The target was a putative molybdenum carrier protein from Nitrosomonadaceae. Its binding site comprised a short strand, the helices on either side of it and the nearby loops.

Target sequence: MIQRIISGGQTGADRAALDWAIANNIQQGGWCPAGRRAEDGVIPNLYCLHETPQRDYRQRTKWNVRDSDATLIITPAAELTGGSRFTQEWAQKISRPCLHVFRCNEWPEWIRIFFETNSIAILNVAGPRSSGAAGIEYFVHEVLDEMLAKSSKKTFL

Starting minibinder, 66 residues: MLSEKEFKAEVKKLAKRYVNVPPRKKMTEEELDRAVDEVYARSAPGKTPEEVAAIVLLAVLKAFAQ

Predicted structure:
């Protein structure tokens, strides 16, 4: 059962994941850069993020991967670039479970199996910023809704 | 354009990017090669390496879930 969603607080996938957690009464948090930096300015205090010592986006990315049970990278297409590729490479380097989800016929079943196979209480969500992927926020919510539906089916009865 | 060997190599590379599983659940190279071969034989006609890799990932995840 997912207990907490974390992200870096950036626009796009990061922010959508935190908004989703709030809307679903799931704990939200994570690491953001010093100064609460994002492309749209200072991240609002509504988001329960802690600042890393550095203003660099990569430090908070590394810490969010480290401080989660798994990372879910959500992108509109299969290509990984920039920060999303860095996230994947870092998760591999420190041996954290990581799943890359993109629009295709298979992603709902990937979600079901990944969360059944791994014990995940704290989920890190990563993906592109809003400026790099129109509509990513909707897709993030779609993926997390699918995750929650499958997780609830597996709760203890 | 891509030979079968080159296509399968690309599929394998993509599948390794899409998921990282903890070492105790990690598929061996031999197991991954076998999964790629099986999915290629059943599903490759008319598909891109990305589409085949997505199906391979499903088979990989199912193998370790069951």
């Amino acid at each position: 059962m997912i207990q907490r969603i974390i992200s870096g607080g950036q626009t796009g996938a990061d922010r959508a994941a935190l908004d989703w957690a709030i809307a679903n009464n799931i704990q939200q948090g994570g690491w953001c850069p010093a100064g609460r930096r994002a492309e749209d300015g200072v991240i609002p205090n509504l988001y329960c993020l802690h600042e890393t010592p550095q203003r660099d986006y990569r430090q908070r990315t590394k810490w969010n991967v480290r401080d989660s049970d798994a990372t879910l990278i959500i992108t509109p297409a299969a290509e990984l670039t920039g920060g999303s590729r860095f996230t994947q490479e870092w998760a591999q380097k420190i041996s954290r479970p990581c799943l890359h989800v993109f629009r295709c016929n298979e992603w709902p079943e990937w979600i079901r199996i990944f969360f059944e196979t791994n014990s995940i209480a704290i989920l890190n969500v990563a993906g592109p910023r809003s400026s790099g992927a129109a509509g990513i926020e909707y897709f993030v919510h779609e993926v997390l809704d699918e995750m929650l539906a499958k997780s609830s089916k597996k709760t203890f009865l | 354009m891509l030979s079968e060997k080159e296509f399968k190599a690309e599929v394998k590379k993509l599948a390794k990017r899409y998921v990282n599983v903890p070492p105790r659940k990690k598929m061996t190279e031999e197991e991954l090669d076998r999964a790629v071969d099986e999915v290629y034989a059943r599903s490759a006609p008319g598909k891109t390496p990305e589409e085949v890799a997505a199906i391979v990932l499903l088979a990989v995840l199912k193998a370790f879930a069951q």

All structures and outcomes here were computed, so the predicted effects on binding might not match what an experiment would find.

In the starting model, the end of the binder's first helix and the following loop ran along the target strand, C98 to H100, while binder helix 3 lay against the target helix carrying W110 and I113. Residues discussed below belong to the target if numbered 78 or higher, and otherwise to the binder. Each candidate was built on and compared with the reference, meaning the best design up to that point.

### Candidate 1: R24S/L57V

R24S/L57V scored far above the starting design and became the reference. Loop position 24 had no lasting contact with the target as either arginine or serine. In helix 3, the smaller valine rested against target W110 just as leucine had, while binder V19 lost its contact with F114. Valine may have let the helix sit more comfortably against the bulky tryptophan, but the contacts did not explain the gain, and neither substitution was tested alone.

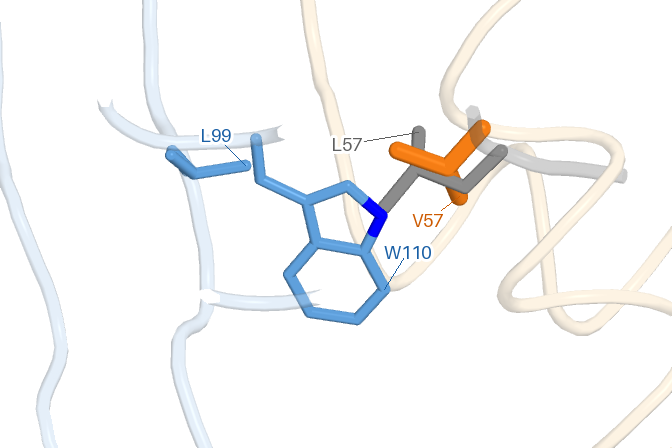
L57V beside target L99 and W110, with the old side chain in gray, the new one in orange and target residues in blue. Dashes in these pictures mark polar contacts in a single prediction; a bond that most other predictions lack is treated as absent in the text.

### Candidate 2: L58H

L58H scored far below the reference. The helix 3 leucine had lain against target E109 and W110, and with histidine the binder could not be placed reliably. A flat, polar ring was probably a poor replacement for an aliphatic side chain covering the tryptophan.

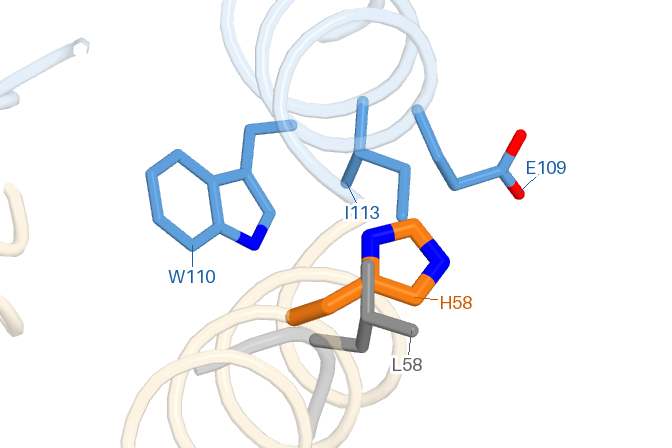
L58H laid onto the earlier design's pose, with target E109, W110 and I113.

### Candidate 3: R17S/L61F

The pair R17S/L61F also scored far below the reference. In helix 1, serine removed a positive charge near target R85 and made a backbone hydrogen bond to Q88. In helix 3, phenylalanine kept the leucine's contacts with W110, I113 and F114 and added L99. Binder V19 regained F114, but Y18 lost A78. The larger ring may have disturbed the fit despite reaching more of the target, though the loss of arginine could also have mattered.

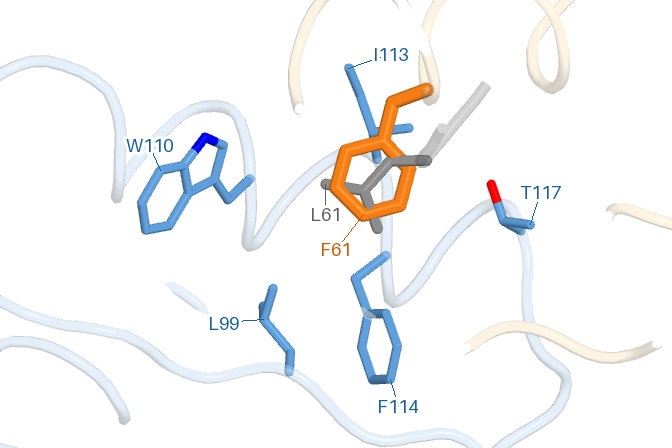
L61F among target L99, W110, I113, F114 and T117.

### Candidate 4: Y18D/L58I

With Y18D/L58I, the design scored far below the reference. Y18, at the end of helix 1, had packed against target A78 and F102 and formed a backbone-to-backbone hydrogen bond with H100, while L58 had covered E109 and W110. The variant gave no dependable model of the complex. Either a charge in place of the aromatic ring or a differently branched side chain at 58 could have spoiled the packing.

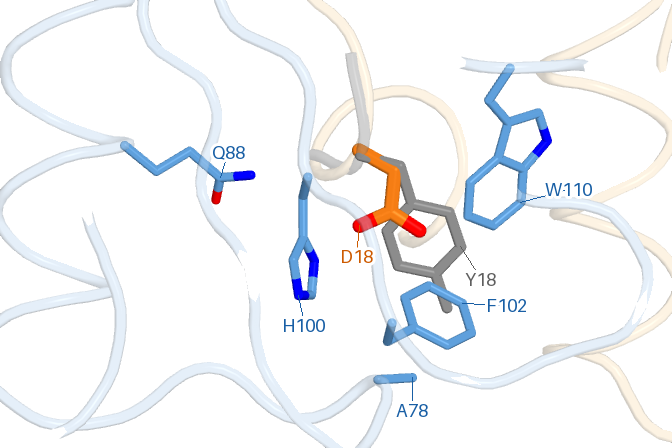
Y18D with target A78, Q88, H100, F102 and W110.

### Candidate 5: N20D

N20D scored below the reference by a wide margin. This loop residue kept its packing against target Q92 and its backbone pairing with C98, but lost the hydrogen bond to the backbone of R96. Asparagine and aspartate have nearly the same shape, yet only asparagine's side chain normally donates a hydrogen bond. Replacing that donor with a negative charge next to the target backbone was the likely cost.

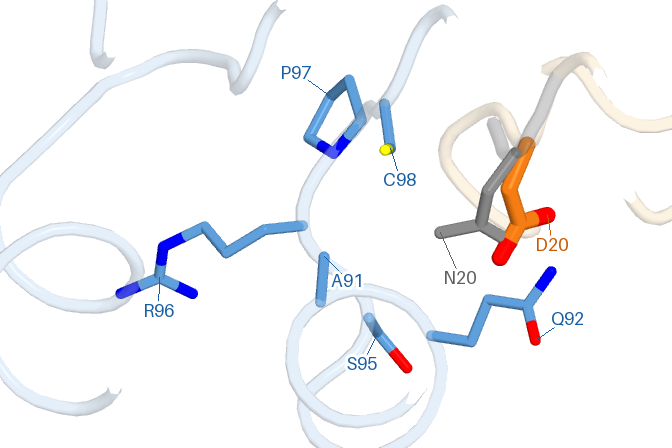
N20D with target A91, Q92, S95, R96, P97 and C98.

### Candidate 6: Y18M/A54Y

Y18M/A54Y scored far below the reference. Methionine preserved the backbone bond to target H100 and the contact with F102, but traded A78 for W110. In helix 3, tyrosine kept the alanine's packing against E106 and W110 and its backbone bond to W110, and also reached F102 and C104. Crowding at 54 or the missing ring at 18 may have outweighed the added contacts.

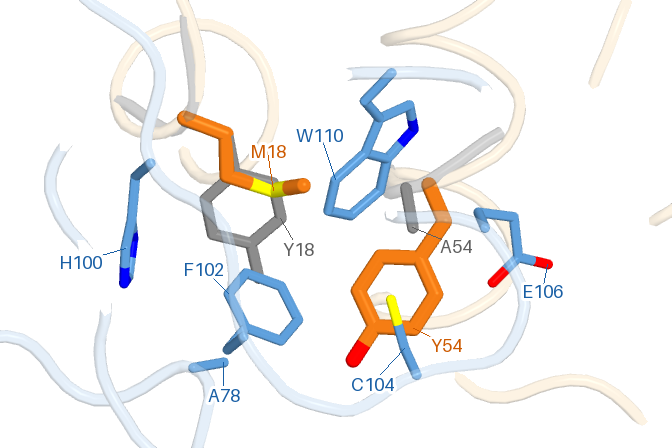
Y18M and A54Y with target A78, H100, F102, C104, E106 and W110.

### Candidate 7: F64A

F64A scored above the reference and was carried forward with R24S/L57V. The phenylalanine, near the end of helix 3, had leaned on target T117, whereas alanine made no persistent contact. Binder K25 now formed a hydrogen bond to the T117 backbone, and N20 lost its packing against Q92. Removing the ring may have given the lysine better access to the end of the target helix.

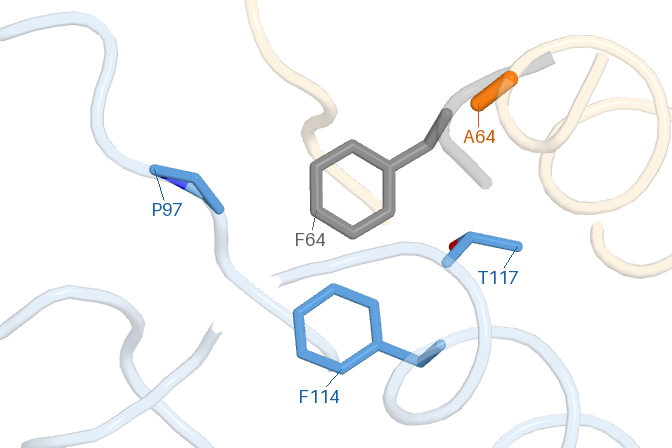
F64A with target P97, F114 and T117.

### Candidate 8: K25N/V57K

Against the new reference, K25N/V57K scored far below. The shorter asparagine lost the loop's hydrogen bond to target T117. Lysine at 57 still touched W110 and bonded to the H100 backbone, but the binder shifted. Its E50 gained contacts with A78 and F102, while K16 lost its bond to Q92 and Y18 lost both A78 and its pairing with H100. A long, charged side chain in the hydrophobic center plausibly displaced the binder, although K25N may have contributed.

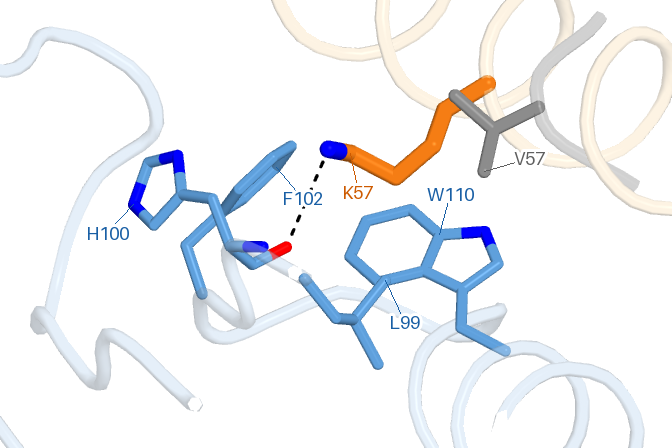
V57K with target L99, H100, F102 and W110.

### Candidate 9: P22S

P22S scored about level with the reference and was not kept. The loop proline had packed against target P97, which serine only grazed. Neither that contact nor the rigidity of proline seemed to matter much.

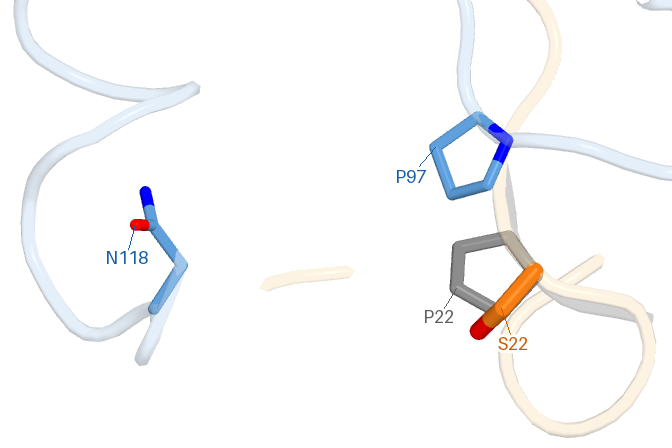
P22S near target P97 and N118.

### Candidate 10: R17L/A54H

Together, R17L/A54H scored far below the reference. Arginine had only brushed target Q88 and H100, and leucine merely brushed Q88. Histidine kept the alanine's interactions, reached F102 and C104, and hydrogen-bonded to E106. Binder N20 regained Q92, but L58 lost a contact it had made with E106. As with tyrosine, a ring at 54 may have crowded helix 3, though both rings came with a second substitution.

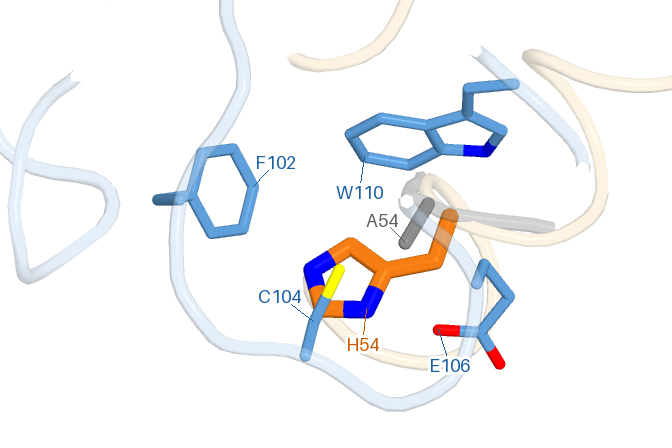
A54H with target F102, C104, E106 and W110.

### Candidate 11: A63V

A63V scored much the same as the reference, so alanine stayed. Neither residue at this helix 3 position made steady contact with the target, which probably explained the tolerance.

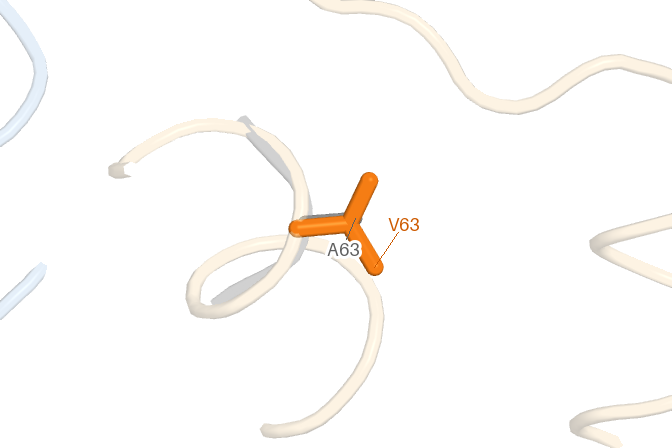
A63V, with no target residue close enough to be drawn.

### Candidate 12: V57M/L61F

V57M/L61F scored far below the reference. Both original residues had touched target W110, with L61 also meeting I113 and F114, and the variant had no trustworthy binding geometry. These positions lay one helical turn apart, so enlarging both may have overfilled the space around the tryptophan, even with hydrophobic side chains.

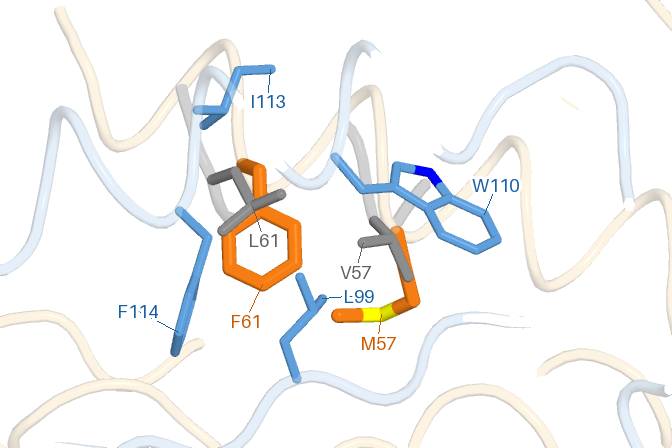
V57M and L61F with target L99, W110, I113 and F114.

### Candidate 13: K16N/A65S

K16N/A65S scored on a par with the reference and was not adopted. Position 16 in helix 1 bonded to target Q92 through its backbone, so asparagine could do the same job as lysine. At the end of helix 3, serine exchanged the alanine's packing against T117 for glancing contact with I113 and T117, apparently at little cost.

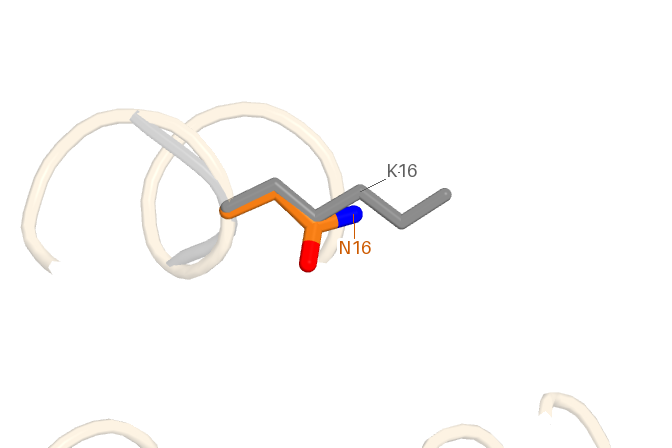
K16N, with no target residue near enough to be drawn.

### Candidate 14: V57I

V57I scored below the reference. Isoleucine still packed against target W110, and the binder even gained a backbone bond from R17 to Q88 and a contact between N20 and Q92. The contacts therefore did not explain the decline. A tight space that penalized one extra carbon would fit this result, as well as those involving leucine, lysine and methionine.

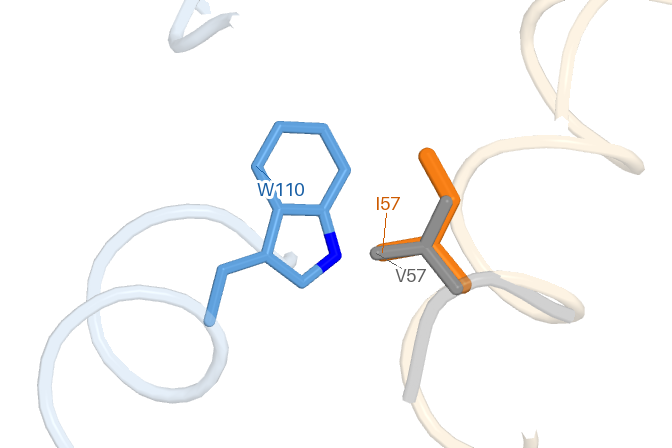
V57I beside target W110.

### Candidate 15: L58Y/L61F

The design carrying L58Y/L61F scored far below the reference. Between them, the leucines had covered target E106, E109, W110, I113 and F114. With two aromatic replacements the binder's placement became uncertain, perhaps because the rings prevented the two helices from approaching closely.

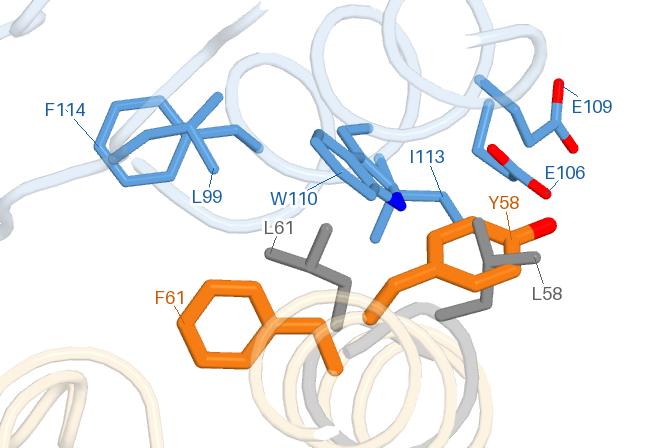
L58Y and L61F with target L99, E106, E109, W110, I113 and F114.

### Candidate 16: V57I/A65K

V57I/A65K scored far below the reference. Isoleucine again touched target W110, and lysine replaced the alanine's contact with T117 by a salt bridge to E116. Binder R17 gained a backbone bond to Q88, and E50 packed against A78. The drop exceeded that of V57I alone, suggesting that lysine added a penalty in this setting. A salt bridge at the rim often fails to repay the cost of desolvating and ordering a long side chain.

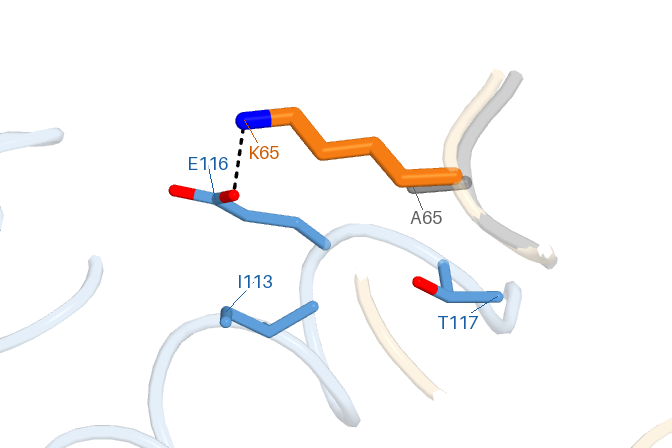
A65K with target I113, E116 and T117.

### Candidate 17: A65Q

A65Q scored roughly even with the reference, which stayed unchanged. In place of the contact with target T117, glutamine lay against I113 and hydrogen-bonded to E116. In helix 1, R17 gained a backbone bond to Q88 as K16 lost its bond to Q92. Position 65 appeared to have room for a longer neutral side chain, without benefiting from it.

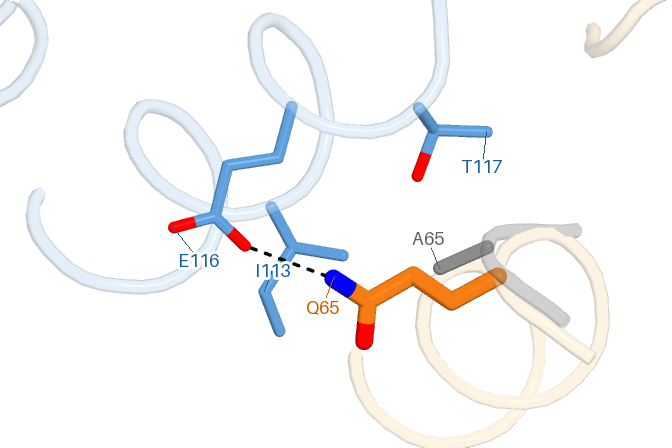
A65Q with target I113, E116 and T117.

### Candidate 18: E50F/L61M

E50F/L61M scored far below the reference. Early in helix 3, phenylalanine packed against target A78, which glutamate had scarcely reached. Methionine kept the leucine's contacts with W110, I113 and F114 and added L99, while binder R17 bonded to Q88 and N20 touched Q92. These gains offered no explanation for the drop. Methionine may have fitted less well than leucine, but its effect could not be separated from that of E50F.

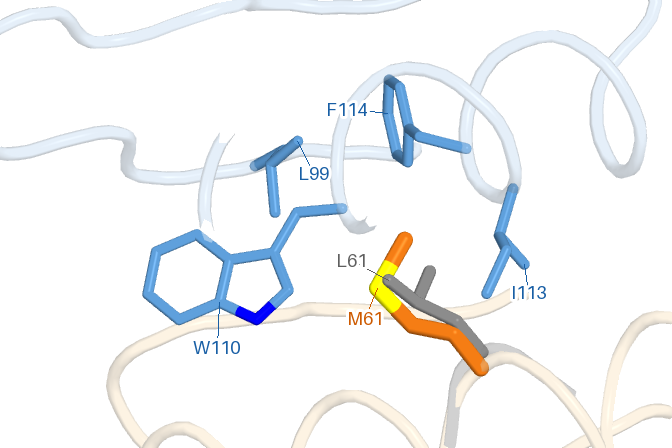
L61M with target L99, W110, I113 and F114.

### The design and its interface

The best design overall was candidate 7, carrying R24S/L57V/F64A. It scored far above the start, and its interface was predicted with confidence.

Final sequence: MLSEKEFKAEVKKLAKRYVNVPPSKKMTEEELDRAVDEVYARSAPGKTPEEVAAIVVLAVLKAAAQ

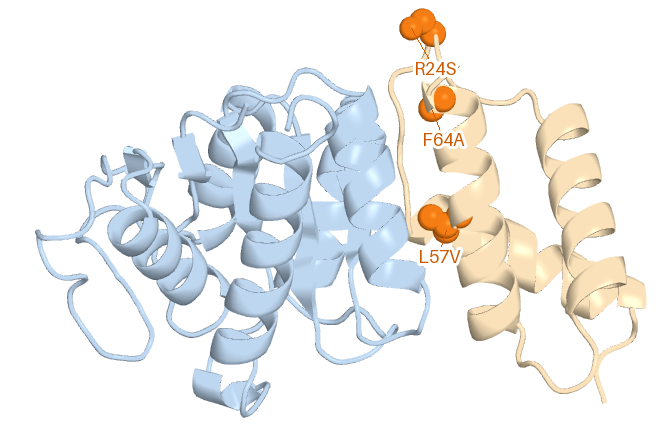
The whole final complex, with the target in pale blue, the binder in pale orange and the side chains that differ from the start as orange spheres.

The predictions favored a binder that gripped two neighboring surfaces. Along the target strand, binder Y18 and N20 paired with the backbones of H100 and C98, with V19 resting on L99 between them. The clearest preference was for asparagine over aspartate at 20, probably as a donor to the R96 backbone. Tyrosine at 18, against target A78 and F102, and lysine at 25, reaching T117, also looked worth keeping, although they were only changed in pairs.

Around target W110, the predictions favored compact aliphatic side chains on helix 3: alanine at 54, valine at 57 and leucine at 58 and 61. Single substitutions supported this at 57 and 58, while the evidence at 54 and 61 came from pairs. Alanine was preferred to phenylalanine at 64, and positions 16, 22, 63 and 65 tolerated the neutral replacements tried. For predicted binding, the things to avoid were a negative charge at 20, probably lysine at 65, and rings or longer side chains on the face meeting W110, even when they added contacts.